Swapping interface residues in a nanobody against acetolactate synthase

The starting design is a 120-residue nanobody that sits with all three CDRs against acetolactate synthase from Chryseobacterium. The structures and binding effects described here may be plausible, but they are computed predictions, not measurements.

Target sequence, possibly a single domain of the enzyme: MKTEHKEYTITAYTEDYFGLISRINAIFSRRRISIQTFHVGPSETETVKKFIIVIRETEESVQKITRQMEKQVDVLEVHYHKNPHFTAMEYAS

Starting nanobody: QVQLQESGGGLVQPGGSLRLSCTASESISNFYRMGWYRQISGKERELVARIRRSSGSTDYSDSVKGRFTITRDNTKNTVYLQMNSLKRGDTAVYYCNARFTYRGRLYNIWGQGTQVTVSS

The predicted pose of the binder on its target:
């Protein structure tokens, strides 16, 4: 089945703790998703880190990923947007 | 200081229904999430249901899926838990929980709890 891949930016706010980055990355690696950009830094809130993660997937895949992220106890907020300048690619899956 | 007030608990027969309410003393529009946890006697507190600000998405424990519904009314600063088809195993103290930021700090607050007893 061919599905159109687009580029999405996922933004997540999470409570900080040792091992947080590895836990977030595992969500993508278990799905064998290639991460284009992975940034983690401070947020406006003490003890809360902001993640910015760029991937190239179907919107259905991004929705599943973000719902899985939302289930993590330490994840406070997750949202995504489609990047406006990425040309869609067809993938055989 | 934000406070949470639960109400709606009580005694109900198996198969019955209850609706829990949790009212915050301040606006909940910007709370990251609110939810319900329960503590069954002799067990650790466990998630029942929660609702998120950003997506409005809900999450339920497997034991309550299809029977319980969480909703949010921002105009009343209240979240509700509609509990249908209640079972004896649902007997617990139900706690409201909220996660929010205030002046750059993250808070995690709990209500005092409301008892739900399912017995004939």
């Amino acid at each position: 089945m061919k599905t159109e891949h687009k580029e999405y930016t996922i933004t997540a706010y999470t409570e900080d703790y040792f091992g947080l980055i590895s836990r977030i990355n595992a969500i993508f690696s278990r799905r064998r998703i290639s991460i284009q950009t992975f940034h983690v830094g401070p947020s406006e809130t003490e003890t809360v880190k902001k993640f910015i993660i760029v991937i190239r997937e179907t919107e259905e895949s991004v929705q599943k990923i973000t719902r899985q992220m939302e289930k993590q106890v330490d994840v406070l907020e997750v949202h995504y947007h489609k990047n406006p300048h990425f040309t869609a690619m067809e993938y055989a899956s | 200081q934000v406070q949470l007030q639960e109400s709606g608990g009580g005694l109900v027969q198996p198969g019955g229904s209850l609706r829990l309410s949790c009212t915050a003393s301040e606006s909940i529009s910007n709370f990251y999430r609110m939810g319900w946890y329960r503590q069954i006697s002799g067990k650790e507190r466990e998630l029942v249901a929660r609702i998120r600000r950003s997506s409005g998405s809900t999450d339920y424990s497997d034991s309550v899926k299809g029977r319980f519904t969480i909703t949010r009314d921002n105009t009343k600063n209240t979240v509700y838990l509609q509990m249908n088809s209640l079972k004896r195993g649902d007997t617990a103290v139900y706690y409201c929980n909220a996660r929010f930021t205030y002046r750059g700090r993250l808070y995690n607050i709990w209500g005092q709890g409301t008892q739900v007893t399912v017995s004939s």

Numbering is sequential along each chain, not an antibody scheme, and residues belong to the nanobody unless marked as the target's.

In CDR1, Tyr32 lies against target strand residues Leu76 and Glu77, while Arg33 hydrogen-bonds to the backbone of target Val73 and Val75. In CDR2, Arg52, Ser55 and Ser57 gather around the target's helical Glu70, and Arg53 forms a salt bridge with target Glu77. In CDR3, Arg99 pairs with target Glu15, Thr101 and Gly104 meet the target loop at Thr45 and Glu46, and Leu106 covers target Glu15, Val48 and Leu76.

Each mutant is built on and compared with the reference, meaning the best design so far, initially this one.

1. S54D with R105K renders the nanobody less potent at binding in the prediction. In the reference, Ser54 rests against target Glu77, and Arg105 only grazes target Thr45 and Glu46. The mutant cannot be placed reliably, so its contacts are unknown. Aspartate brings extra bulk and a negative charge beside a glutamate, a plausible liability, but the two swaps cannot be separated.

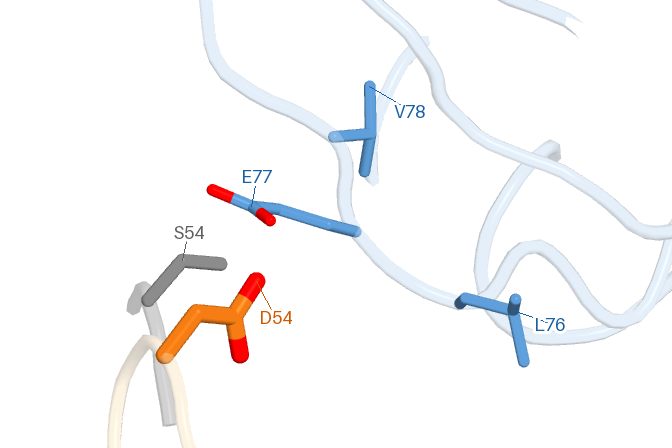
S54D beside target Leu76, Glu77 and Val78, with the old side chain in gray, the new one in orange and target residues in blue. In every panel, a dashed line is a polar contact in that particular model; the discussion ignores those that don't recur across predictions.

2. Y32W with G104S leaves the nanobody a stronger predicted binder. Trp32 keeps the contacts with target Leu76 and Glu77, and its larger ring also reaches target Tyr13. Ser104 retains glycine's backbone-to-backbone hydrogen bond with target Glu46 and adds a bond to the backbone of target Glu44. Nearby, Thr101 gains a hydrogen bond to target Thr45. Either swap could be responsible, and both go into the new reference.

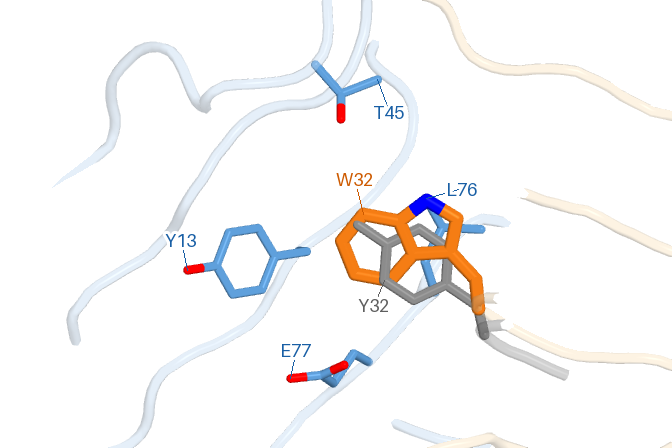
Y32W with target Tyr13, Thr45, Leu76 and Glu77.

3. The mutant bearing W32M and R105Y is predicted to underperform the reference by a wide margin. No dependable binding geometry emerges. Methionine replaces the broad, rigid ring that covers target Tyr13, Leu76 and Glu77 with a narrow, flexible chain. That seems a likelier problem than replacing the peripheral Arg105, though this is only inference.

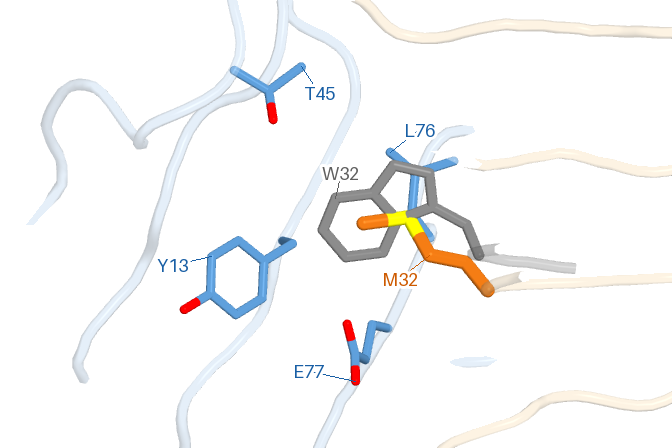
W32M near target Tyr13, Thr45, Leu76 and Glu77.

4. For the R50Q, R52Y, S54E and S104N mutant, predicted affinity declines. Gln50 gives up arginine's faint contact with target Glu70 and Lys71. Tyr52 lies against target Glu70 and Glu77 but lacks the bond Arg52 makes to the former's backbone, and Ser57 also loses its bond to target Glu70. Glu54 puts a negative charge near target Glu77, while Asn104 drops the bond to target Glu44. Lost hydrogen bonds and repulsion may both contribute.

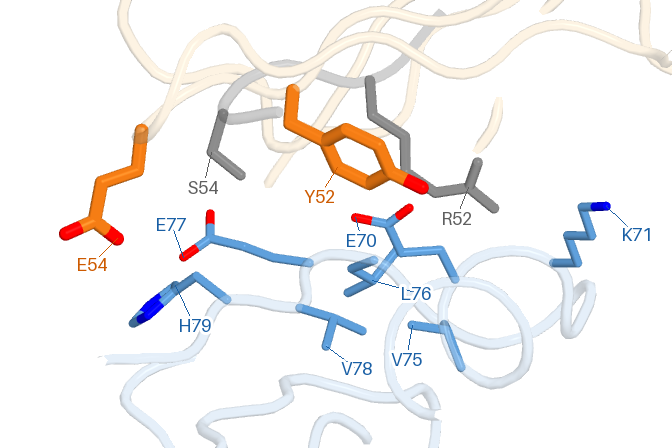
R52Y and S54E with target residues including Glu70, Lys71, Glu77 and His79.

5. W32Y with S54H renders the nanobody far less potent in the model. Tyr32 still touches target Leu76 and Glu77 but no longer reaches target Tyr13. His54 keeps serine's contact with target Glu77 and extends to target His79. The smaller ring at 32, the larger residue at 54 or both could be costly; the added contact evidently does not compensate.

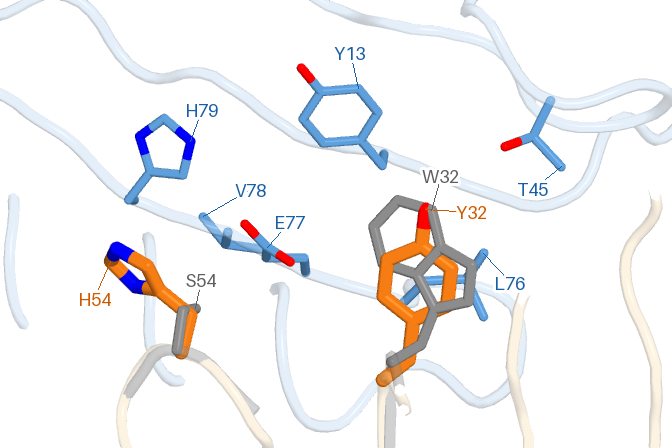
W32Y and S54H beside target Tyr13, Leu76, Glu77 and His79.

6. S57N with L106I is predicted to leave the nanobody a much weaker binder. In the reference, Ser57 hydrogen-bonds to target Glu70 and Leu106 fits against target Glu15, Val48 and Leu76. Isoleucine branches closer to the backbone and might fit that surface differently. With no trustworthy pose for the mutant, however, contacts cannot explain why such mild swaps cost so much.

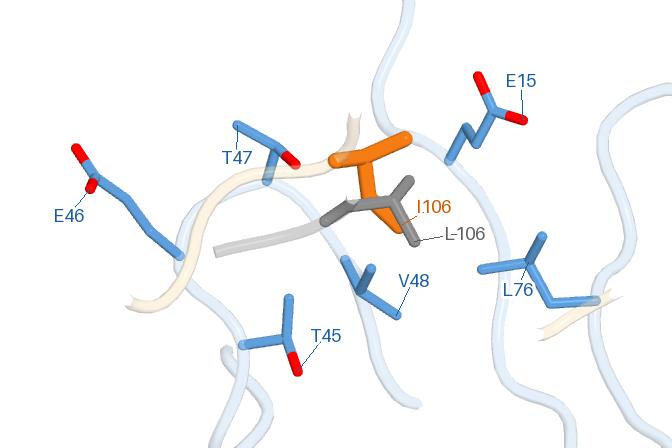
L106I with target Glu15, Val48 and Leu76.

7. The mutant bearing W32Y and S104L falls far short of the reference in predicted binding. Its position on the target is uncertain, so only the old contacts offer clues. The swaps remove both the indole that reaches target Tyr13 and the hydroxyl near the backbone of target Glu44, plausibly undoing the gains of mutant 2.

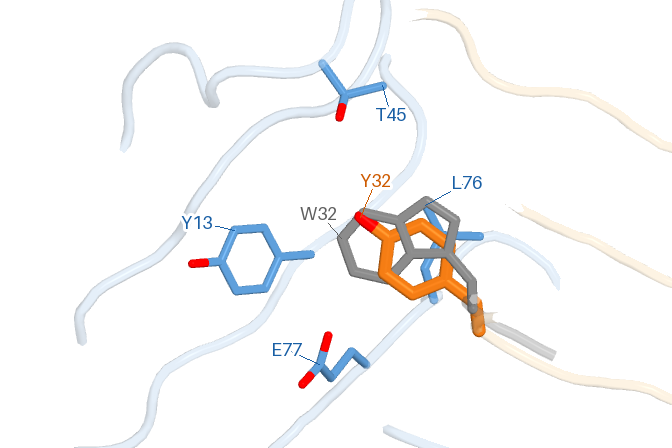
W32Y against target Tyr13, Thr45, Leu76 and Glu77.

8. For the T101V and S104I mutant, computed affinity drops. Val101 still touches target Thr45 but loses the hydrogen bond. Ile104 keeps the backbone bond to target Glu46 and leans on that residue, while losing the bond to target Glu44. Elsewhere, Trp32 trades target Glu77 for target Val48, and Arg105 gains a salt bridge to target Glu46. The net loss suggests that this polar loop prefers hydroxyl partners to hydrocarbon.

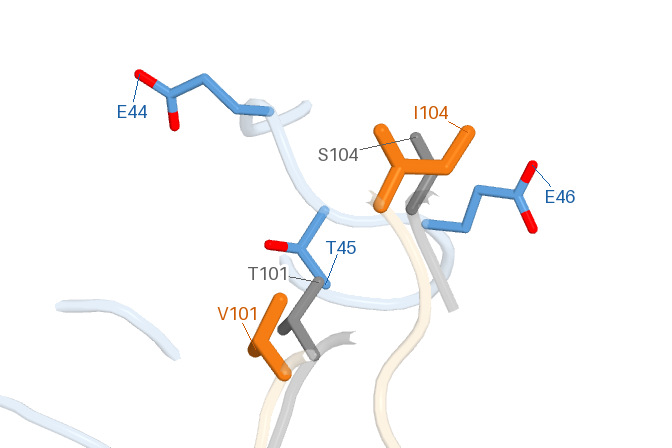
S104I and T101V along target Glu44, Thr45 and Glu46.

9. T101S with R105K renders the nanobody neither more nor less potent in the prediction. Ser101 touches and hydrogen-bonds to target Thr45 as threonine does, suggesting that the methyl group is dispensable. Lys105, like arginine, only skims target Thr45 and Glu46. The reference stays as it is.

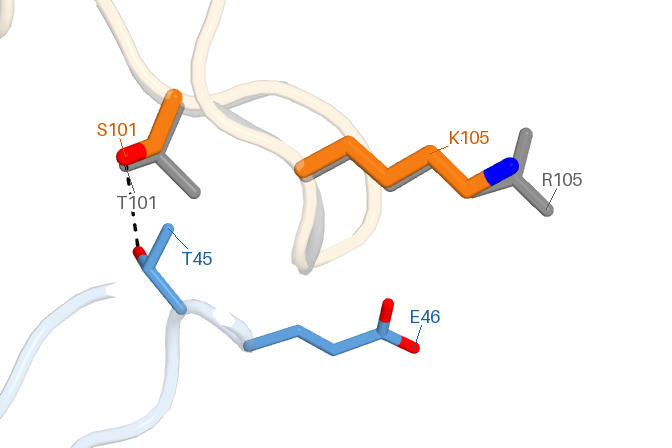
T101S and R105K next to target Thr45 and Glu46.

10. S54R with S104G leaves the nanobody a weaker binder in the model. A positive charge near target Glu77 sounds attractive, but Arg54 merely lies against it and target His79, while Arg53 loses its salt bridge there. Gly104 keeps the backbone bond to target Glu46 and forfeits the bond to target Glu44. Bulk at 54 may be unwelcome whatever its charge, although the missing hydroxyl at 104 could also explain the result.

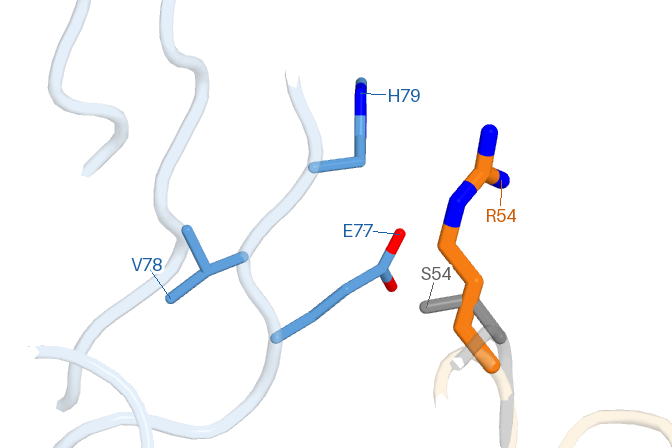
S54R with target Glu77, Val78 and His79.

11. The mutant bearing T101I and L106Q is expected to bind far less well than the reference. It has no reliable modelled pose. Isoleucine lacks the hydroxyl that Thr101 offers target Thr45, and glutamine puts a flexible amide where Leu106 meets the target's hydrophobic Val48 and Leu76. Either change could loosen CDR3.

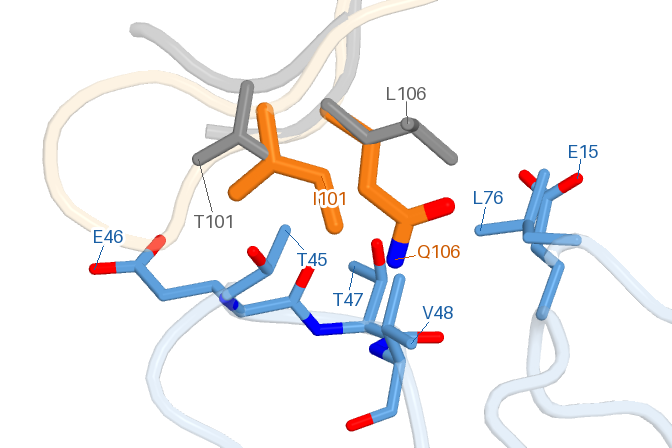
L106Q and T101I laid onto the earlier design's pose, near target Glu15, Thr45, Val48 and Leu76.

12. For the R52N and S57K mutant, predicted affinity declines sharply. Arg52 lies against target Glu70 and bonds to its backbone, whereas the shorter Asn52 hardly reaches it. Lys57 replaces serine's hydrogen bond with packing and a salt bridge to the same glutamate. Exposed salt bridges often yield little, since both charges must shed water, and this one may not offset the lost coverage.

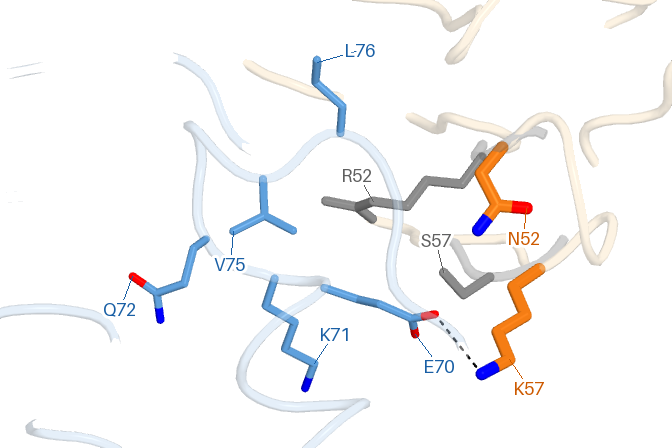
R52N and S57K around target Glu70, Lys71, Gln72, Val75 and Leu76.

13. R33N with R105L renders the nanobody about as potent as before, by prediction. Asn33 loses arginine's bonds to the backbone of target Val73 and Val75 and just brushes target Leu76. Leu105 stays at the fringe of target Thr45 and Glu46. Arg99 gains a salt bridge to target Asp74, which may compensate, or the lost bonds may be worth little. The reference is unchanged.

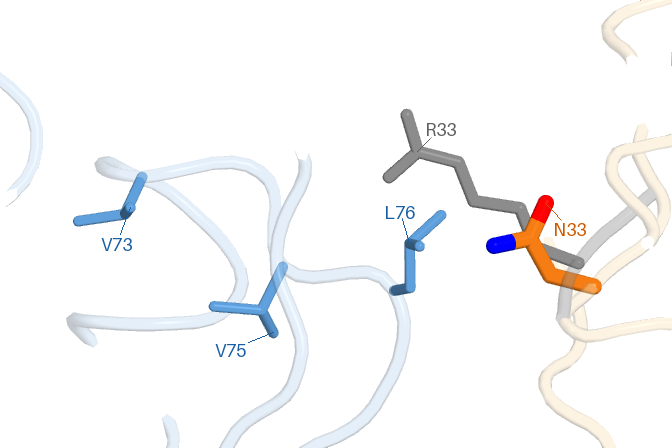
R33N beside target Val73, Val75 and Leu76.

14. S54D with D59G leaves the nanobody a far weaker predicted binder. The model finds no convincing placement. Asp54 would again put a larger, acidic group by target Glu77. Asp59 scarcely touches target Glu70 and Lys71 in the reference, but glycine could make the local backbone more flexible. Neither explanation is tested alone.

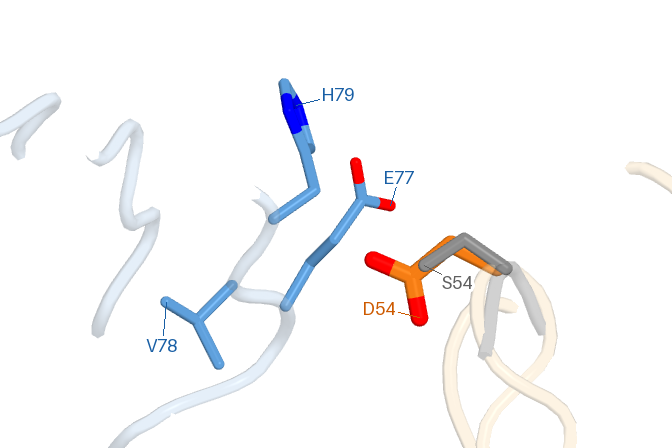
S54D laid onto the earlier design's pose, with target Glu77, Val78 and His79.

15. The mutant bearing R52F and R105K outperforms the reference in predicted binding. Phe52 gives up the hydrogen bond to the backbone of target Glu70, but stays against that residue and also reaches target Leu76. Lys105 remains marginal at target Thr45 and Glu46. An aromatic ring covering hydrophobic surface is the natural explanation, although R52F is not isolated. Both swaps are carried forward.

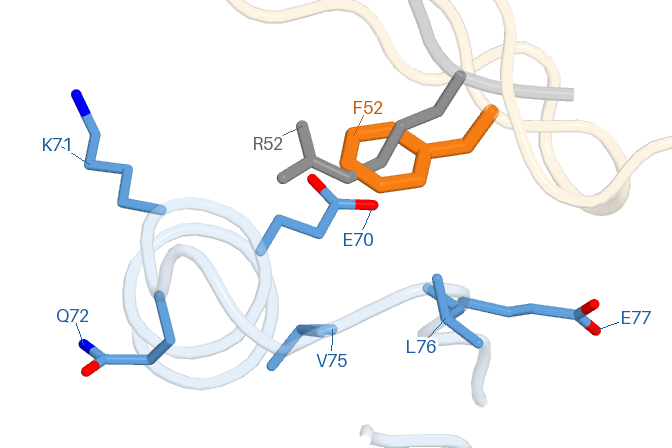
R52F among target residues including Glu70, Val75, Leu76 and Glu77.

16. For the R33N, S57N, T101S and L106Y mutant, predicted affinity improves. Asn33 bonds to the target backbone at Leu76 instead of Val73 and Val75. Asn57 keeps the bond to target Glu70 and adds packing, while Ser101 preserves the contacts with target Thr45. Tyr106 covers target Glu15, Val48 and Leu76 and hydrogen-bonds to that glutamate, which leucine's side chain cannot do. Trp32 also gains target Thr45 and Val48, and Arg50 bonds to the backbone of target Gln72. The benefit belongs to the set, and all four swaps enter the reference.

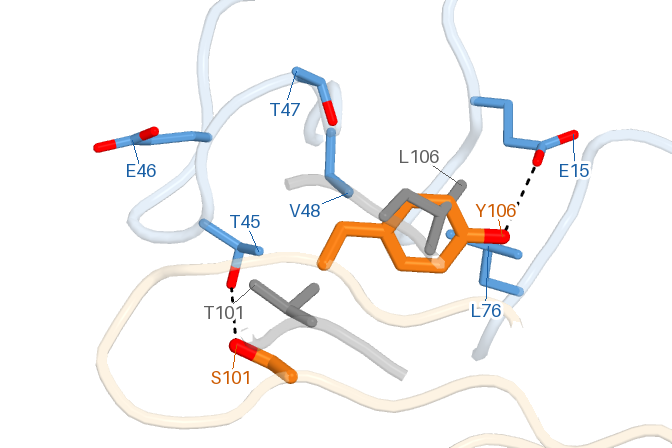
L106Y and T101S with target Glu15, Thr45, Val48 and Leu76.

17. Combining R53Q, S54L, S104I and K105F renders the nanobody less potent in the model. Gln53 loses the salt bridge to target Glu77 and finds no lasting contact. Leu54 exchanges the hydrogen bond that Ser54 now makes to that glutamate for packing against it and target His79. Ile104 loses the bond to target Glu44, and Phe105 stays peripheral. Trp32 also leaves target Tyr13, and Ser101 loses its bond to target Thr45. New bonds from Arg50 to target Val73 and from Thr58 to target Arg67 apparently cannot make up the difference.

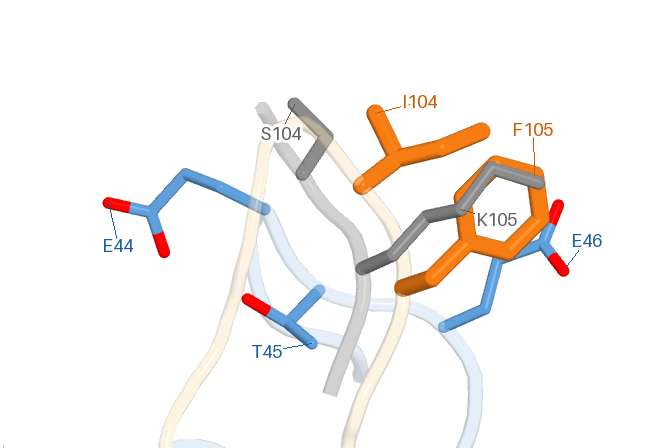
S104I and K105F beside target Glu44, Thr45 and Glu46.

18. N33R with Y106L is predicted to leave the nanobody a much weaker binder. Arg33 bonds to the target backbone at Val75 rather than Leu76. Leu106 covers the same residues as tyrosine but lacks the hydrogen bond to target Glu15. Arg50 loses its bonds to the backbone of target Gln72 and Val75, although an unfavorable approach of Lys65 to target Lys71 also disappears. This partial reversal of mutant 16 suggests that Asn33, Tyr106 or their combination matters greatly here.

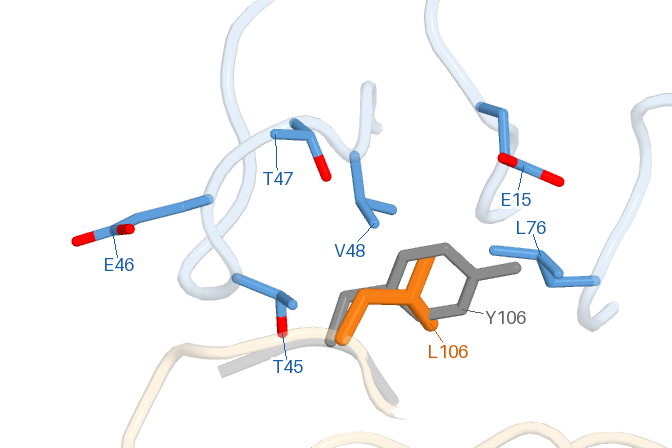
Y106L near target Glu15, Val48 and Leu76.

19. The mutant bearing D59E and Y106T trails the reference by a long way in computed binding. Glu59 touches target Lys71 as aspartate does. Thr106 loses the bond to target Glu15 and hardly reaches the patch that tyrosine covers. Arg50 again loses its bonds to target Gln72 and Val75, and Ser101 loses packing against target Thr45, while Ser54 gains some against target Glu77. The contacts point toward the shorter residue at 106, without excluding a role for D59E.

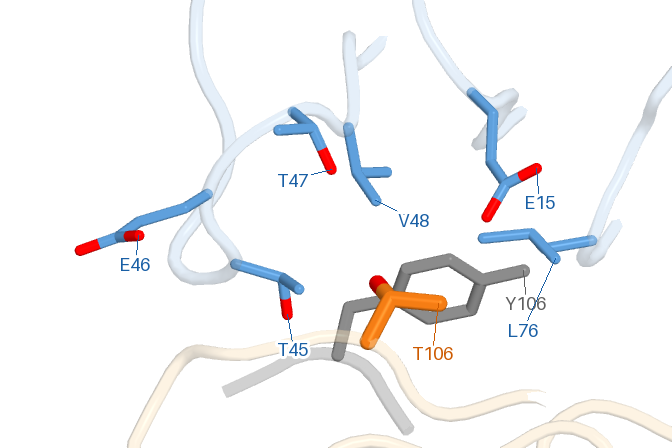
Y106T with target Glu15, Thr45, Glu46, Thr47, Val48 and Leu76.

The best design overall is mutant 16, which is predicted to bind far better than the start and has a confidently modelled interface. It carries Y32W, R33N, R52F, S57N, T101S, G104S, R105K and L106Y.

Final nanobody: QVQLQESGGGLVQPGGSLRLSCTASESISNFWNMGWYRQISGKERELVARIFRSSGNTDYSDSVKGRFTITRDNTKNTVYLQMNSLKRGDTAVYYCNARFSYRSKYYNIWGQGTQVTVSS

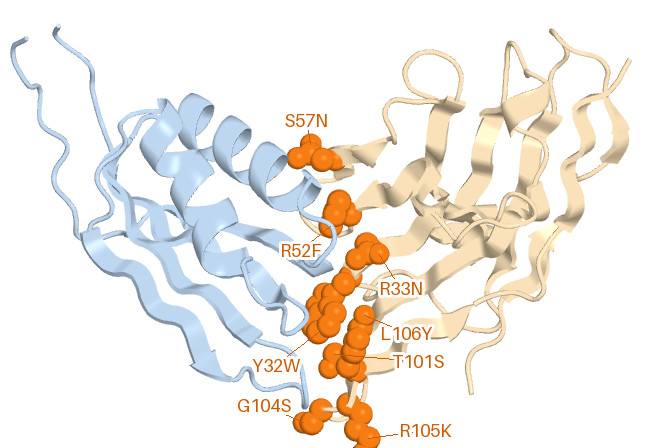
The whole final complex, with the target in pale blue, the nanobody in pale orange and side chains that differ from the start as orange spheres.

For this target, the predictions favor aromatic residues around target Leu76, bordered by small hydrogen-bonding side chains. Trp32 extends to target Tyr13, Phe52 spans target Glu70 and Leu76, and Tyr106 covers target Val48 while bonding to target Glu15. Because the swaps always come in groups, each individual preference is an inference.

Along the target's Glu44 to Glu46 loop, the favored residues are serine or threonine at 101 and serine at 104. Asn33 and Arg50 bond to the target backbone, Ser55 and Asn57 engage target Glu70, and Arg53 and Arg99 form salt bridges with target Glu77 and Glu15, respectively. Position 105 appears to contribute little.

The predictions argue against enlarging Ser54, since every mutant with an acidic, basic, aromatic or aliphatic replacement there loses ground. They also disfavor shrinking the side chains at 32, 52 and 106, or giving up the hydroxyls at 101 and 104, even when a new contact or salt bridge appears in exchange.